Client: My target is a DUF1508 domain-containing protein from Alphaproteobacteria. The site mixes acidic, basic and aromatic side chains, so how does a nanobody suit one charge without offending its neighbor?

The target sequence is: MSKFETYEAKDGFRWRFKATNGNILADSSEGYSSKASRDNGIELCRKGELKYEVFESKGQYYWRAKSKNGNIIADGNEGYKAKASCENGMESFQRQAPDAPVVEVE

The starting nanobody is: QVQLQESGGGLVQAGGSLRLSCAGSGRTFLIHRRAWFRQAPGKEREFVSSIHAVFGDTVYRDSVKGRFTIARDNAANAVYLQMNSLKPEDTAVYYCAALLWREIDWYWGQGTQVTVSS

Consultant: Take it substitution by substitution, numbering each chain sequentially rather than by an antibody scheme. All structures and binding effects here are computed, not measured.

Client: Does H32Q, in the binder's CDR1, sacrifice binding strength?

Consultant: No, predicted strength improves. Histidine rests against the target's S29 and hydrogen-bonds to D75. Glutamine bonds to both D27 and D75, while the binder's R33 now packs against S29. A flexible, neutral amide seems to suit this acidic pair, and H32Q enters the working design.

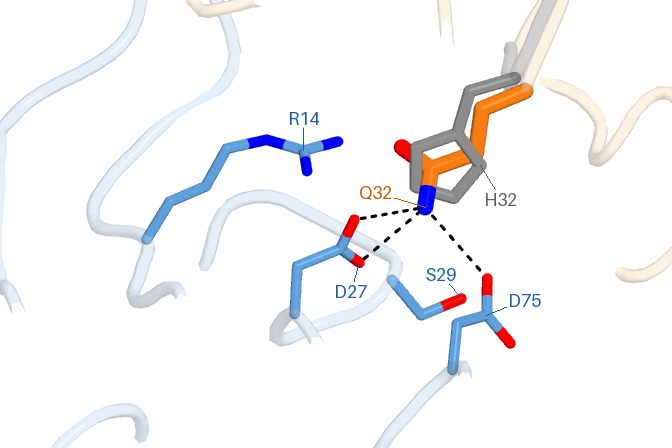
H32Q near the target's R14, D27, S29 and D75, with the old side chain gray, the new one orange and target residues blue. Only one of the repeated predictions is pictured each time, with dashes for its possible hydrogen bonds; the text goes by what most predictions agree on, which may be fewer bonds.

Client: How do you rate D57S, in CDR2?

Consultant: Beneficial, most likely, by the prediction. Aspartate forms a salt bridge with the target's R64, whereas serine only grazes I72. However, the binder's V54 and F55 gain packing on the target's F55 and I72, respectively. Binder R33 also sheds an unfavorable approach to R64, though binder R102 loses a hydrogen bond to N77. These shifts may outweigh the salt bridge. D57S is carried forward.

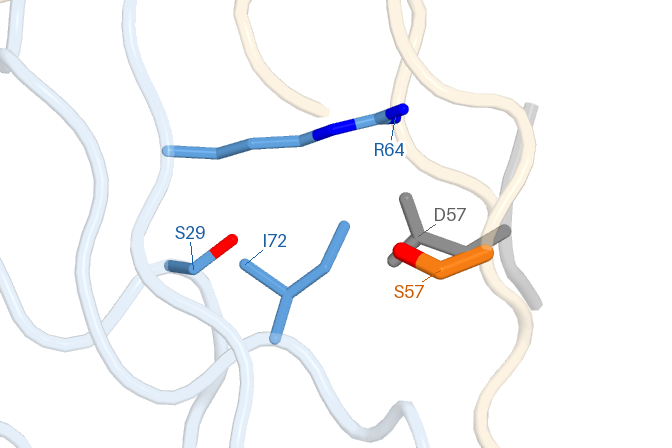
D57S beside the target's S29, R64 and I72.

Client: Does F55R, also in CDR2, gain or lose affinity against the working design?

Consultant: It loses a great deal of predicted affinity, and no reliable pose emerges. The binder's phenylalanine lies against the target's F55, Y62, R64 and I72. Arginine probably brings unwelcome charge to this largely nonpolar patch, right beside R64.

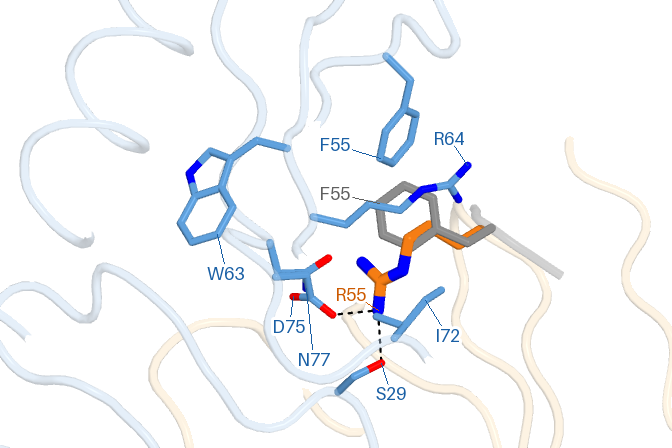
F55R among the target's F55, R64, I72 and D75.

Client: Should F55L/L99R/R102N/I104L go into affinity maturation?

Consultant: No, it seems to undermine modelled binding severely. The docking is uncertain, so only the old contacts guide us. It removes the binder's ring at 55 and, in CDR3, R102's salt bridge to E78, while adding positive charge near the target's R14. No single substitution can be blamed.

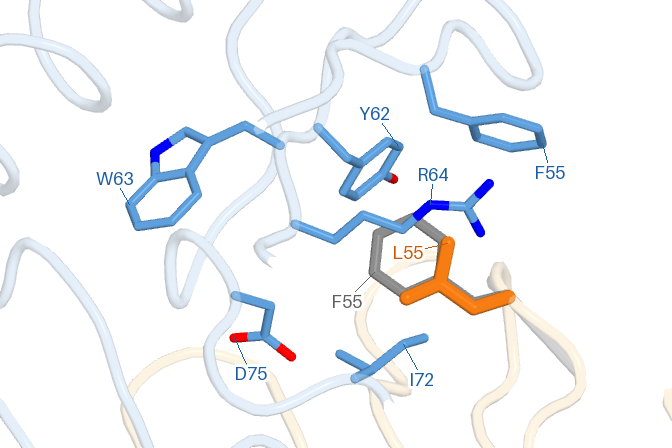
F55L, laid onto the earlier design's pose, near the target's F55, Y62, R64 and I72.

Client: Does L99F alone cost binding strength?

Consultant: Yes, predicted strength falls. Leucine only brushes the target's R14, while phenylalanine packs against it. Rings often sit well on arginine, so the contacts do not explain this loss.

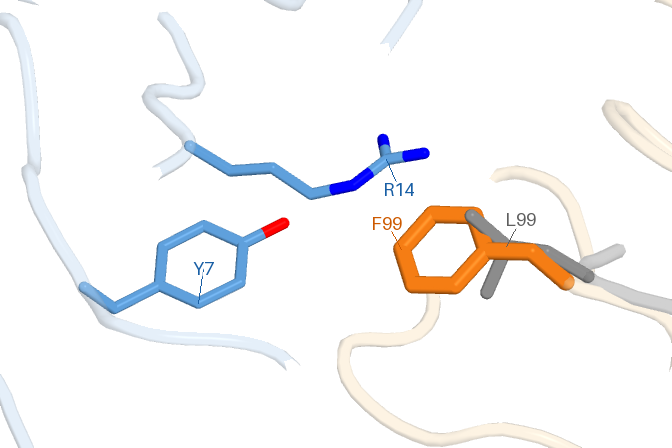
L99F with the target's Y7 and R14.

Client: What is your rating of V54Y/F55Y/L99E/R102T?

Consultant: Very harmful, most likely, with no dependable complex predicted. The binder's V54 and F55 both lean on the target's F55 and Y62, where added bulk and hydroxyls may fit poorly. The bridge to E78 also goes, so the causes cannot be separated.

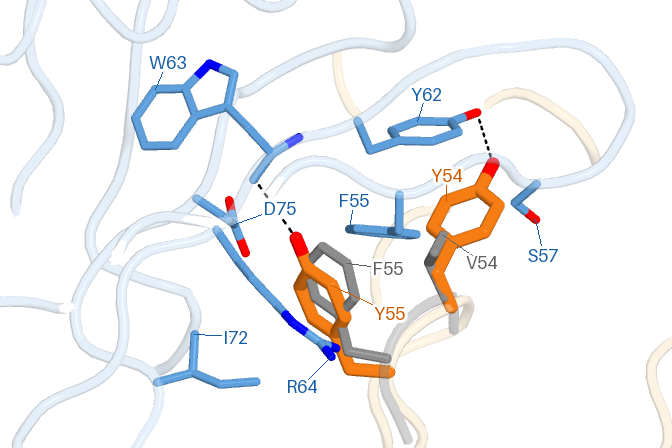
V54Y/F55Y by the target's F55, Y62, R64 and I72.

Client: Does the Q32E variant gain or lose affinity?

Consultant: It loses heavily in the prediction, and its placement is unresolved. Glutamate has nearly the shape of glutamine, but it cannot donate the same hydrogen bonds to the target's D27 and D75, and probably repels both.

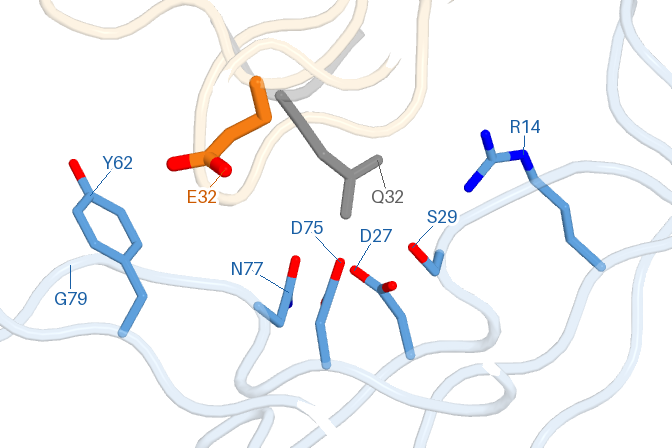
Q32E, overlaid on the earlier pose, near the target's R14, D27 and D75.

Client: Should Q32N/F55Q/R102L/I104V be taken forward?

Consultant: No, it appears to weaken computed binding greatly, leaving no trustworthy pose. It shortens the amide reaching the target's D27 and D75, makes binder position 55 polar, removes the charge facing E78 and trims the side chain on Y7 and R16. Any of these could contribute.

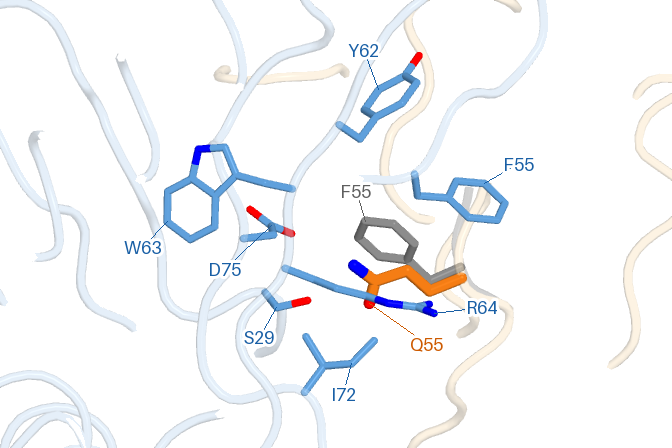
F55Q, placed on the earlier pose, by the target's F55, Y62, R64 and I72.

Client: Does W101R, in CDR3, sacrifice strength?

Consultant: Yes, a large amount is predicted to go. Tryptophan spreads across the target's Y62, D75, N77 and E78. Arginine keeps only N77, although binder R102 picks up I24. Despite the nearby acids, this spot seems to prefer a broad ring to a positive charge.

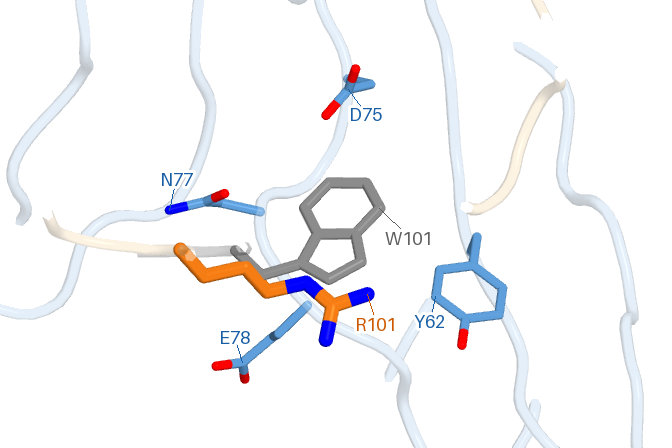
W101R with the target's Y62, D75, N77 and E78.

Client: How would you rate W106T, further along CDR3?

Consultant: Strongly harmful, most likely, and the modelled arrangement is doubtful. Tryptophan covers the target's K10 and D11, a loop that the binder's framework also touches. Threonine is probably too small to replace that surface.

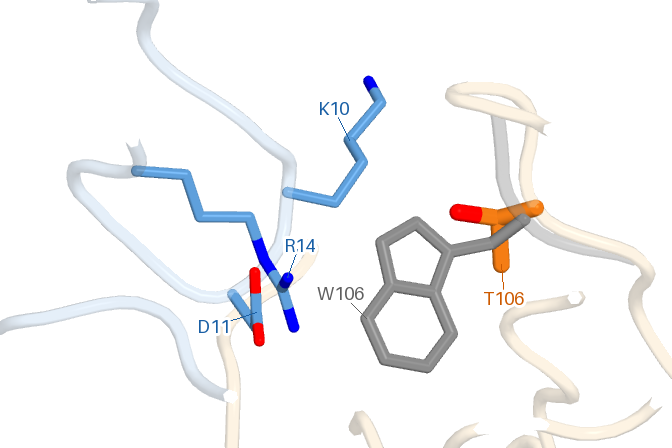
W106T, superimposed on the earlier pose, near the target's K10, D11 and R14.

Client: Is affinity gained or lost with R33Y, in CDR1?

Consultant: Lost, by a wide predicted margin, without a credible pose. Arginine sits near the target's like-charged R14, but it also hydrogen-bonds to the S29 backbone and packs along S29 and E30. A rigid ring presumably cannot reproduce that fit.

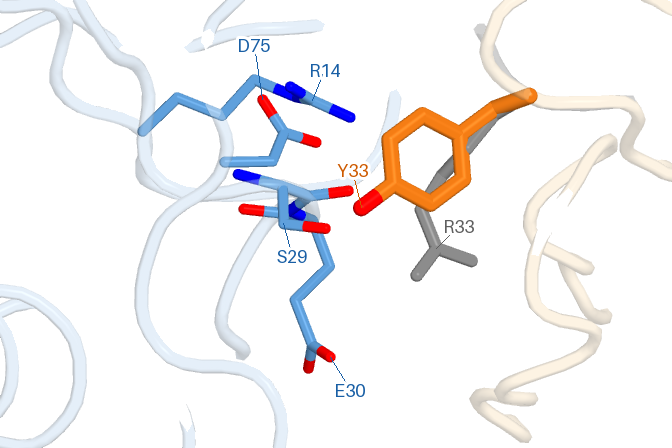
R33Y, set on the earlier pose, by the target's R14, S29 and E30.

Client: Does V59Y, in CDR2, belong in the maturation round?

Consultant: No, it seems to damage predicted binding badly, and no convincing complex forms. Valine fits against the target's E30, where there may be too little room for tyrosine.

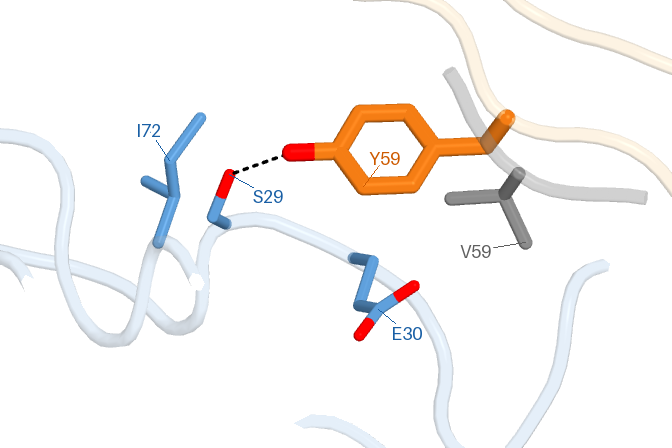
V59Y near the target's S29, E30 and I72.

Client: Does H52Y/F55L/L99P/W101F give up binding strength?

Consultant: Yes, the predicted drop is large and the pose unreliable. The binder loses H52, its CDR2 hydrogen-bond partner for the target's D75, shrinks the side chains at 55 and 101, and gains a proline that could distort CDR3. Their individual shares are unknown.

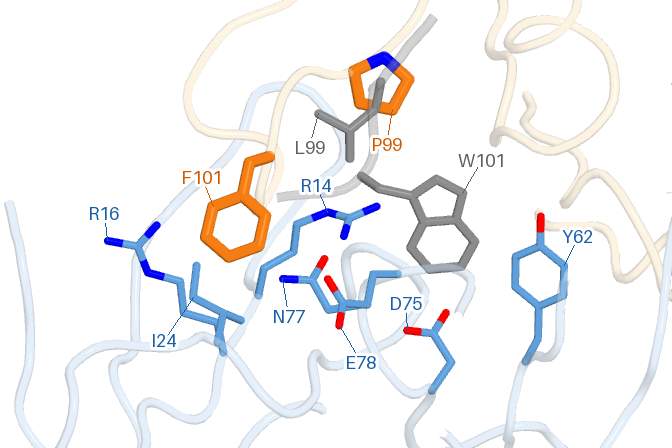
L99P/W101F, laid onto the earlier pose, with the target's R14, Y62, D75, N77 and E78.

Client: Rate L99P/R102Y/I104V/W106A for me.

Consultant: Most likely very harmful, as the prediction finds no settled pose. The variant removes both the bridge to the target's E78 and the ring over K10 and D11. The W106T result makes position 106 a suspect, but does not isolate it here.

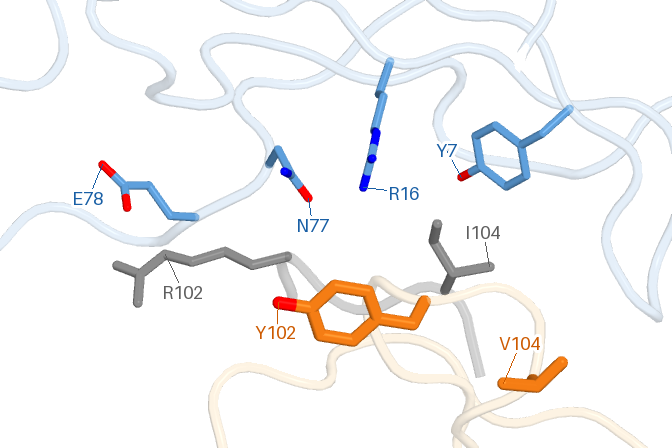
R102Y/I104V, overlaid on the earlier pose, near the target's Y7, R16, N77 and E78.

Client: Does V54P/F55P/R102I/I104H gain or lose affinity?

Consultant: Computed affinity falls steeply, and the geometry is uncertain. Consecutive prolines could reshape the CDR2 tip that meets the target's F55 and Y62. The CDR3 contacts with E78, Y7 and R16 are also at stake, so the cause remains open.

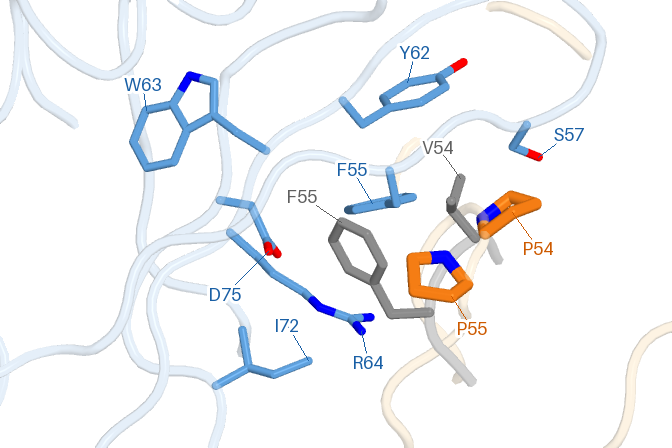
V54P/F55P beside the target's F55, Y62, R64 and I72.

Client: Should Q32K go into maturation?

Consultant: No, it seems to undermine predicted binding. Lysine turns the hydrogen bonds with the target's D27 and D75 into salt bridges, but binder W101 loses its packing on D75. That loss, or the cost of stripping water from a charge, may outweigh the attraction.

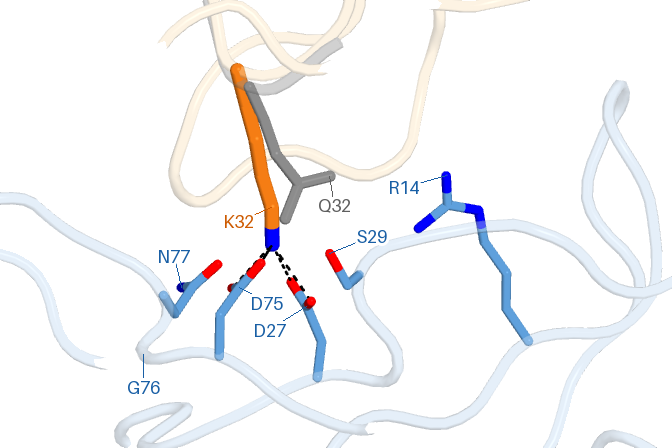
Q32K with the target's R14, D27 and D75.

Client: Does R33E sacrifice strength?

Consultant: Yes, severely in the prediction, with no dependable pose. Glutamate might complement the target's R14, but it cannot donate arginine's hydrogen bond to the S29 backbone, and it could repel E30. As with tyrosine, losing arginine's fit seems to matter more than relieving the like charges.

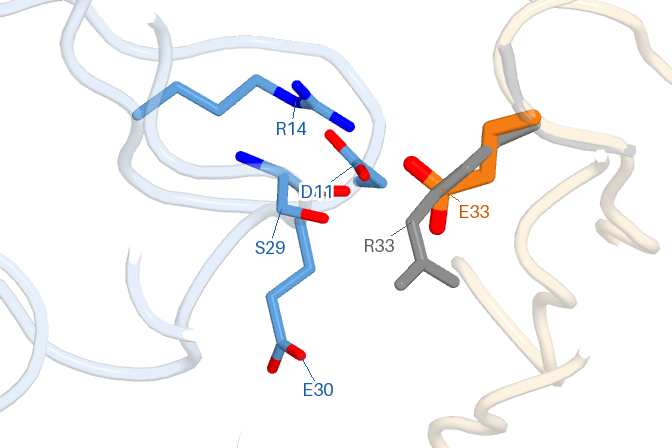
R33E, placed on the earlier pose, near the target's R14, S29 and E30.

Client: How does R102S rate?

Consultant: Harmful, most likely, according to the modelling. Arginine offers a backbone hydrogen bond to the target's N77 and a salt bridge to E78. Serine still bonds to N77, so the missing bridge probably explains the decline.

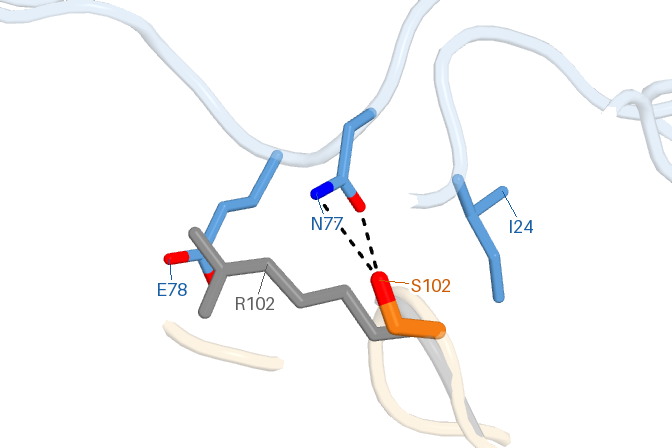
R102S by the target's I24, N77 and E78.

Client: Does S57N/L99F/W101Y/I104S gain or lose affinity?

Consultant: It gains predicted affinity and becomes the working design. Binder Y101 gives up tryptophan's contacts with Y62 and D75, keeps N77 and E78, reaches I24, D27 and G76, and hydrogen-bonds to the A26 backbone. S104 retains isoleucine's packing on Y7 and R16 and adds a hydrogen bond to R16. F99 lies on R14, while N57 just skims E30 and I72. Elsewhere in the binder, Q32 now packs on S29 and W106 hydrogen-bonds to D11.

The new hydrogen bonds plausibly help, but credit belongs to the set. L99F is unfavorable alone, so it is either helped by its companions or carried by them.

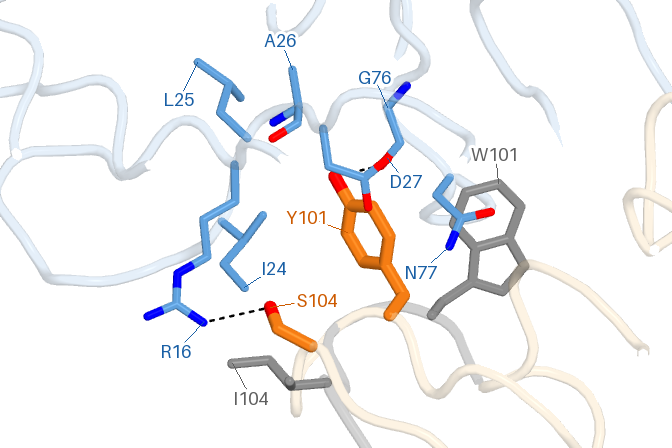
W101Y/I104S among the target's R16, I24, A26, D27, G76 and N77.

Client: Which design is best overall?

Consultant: That one, H32Q/D57N/L99F/W101Y/I104S relative to the start. It is predicted to bind far better than the starting nanobody, with a confidently modelled interface.

Its sequence is: QVQLQESGGGLVQAGGSLRLSCAGSGRTFLIQRRAWFRQAPGKEREFVSSIHAVFGNTVYRDSVKGRFTIARDNAANAVYLQMNSLKPEDTAVYYCAAFLYRESDWYWGQGTQVTVSS

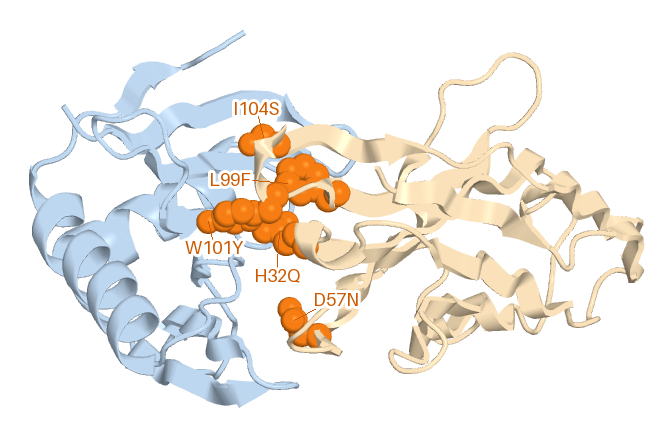
The final complex, with the target pale blue, the binder pale orange and side chains that differ from the start as orange spheres.

Client: So what does this target want from a binder?

Consultant: The predictions favor broad rings combined with well-placed hydrogen bonds. On the binder, they favor phenylalanine at 55, beside V54, for the target's F55, Y62 and I72 patch; an aromatic ring at 101 against N77 and E78; and tryptophan at 106 over K10 and D11.

Among polar positions, they favor neutral glutamine at 32, which in the final complex bonds to the target's R14 and D27, and arginines at 33 and 102 for the S29 backbone and E78. Binder H52 holds D75, though it is never varied alone. Small neutral residues suit 57, and compact valine suits 59. Y101 and S104 are supported only as part of their combination.

They argue against either charge at 32, arginine at 55 or 101, replacing R33 or R102, a small residue at 106, and bulk at 59. Above all, a nearby opposite charge on this target does not guarantee that a charged substitution improves predicted binding.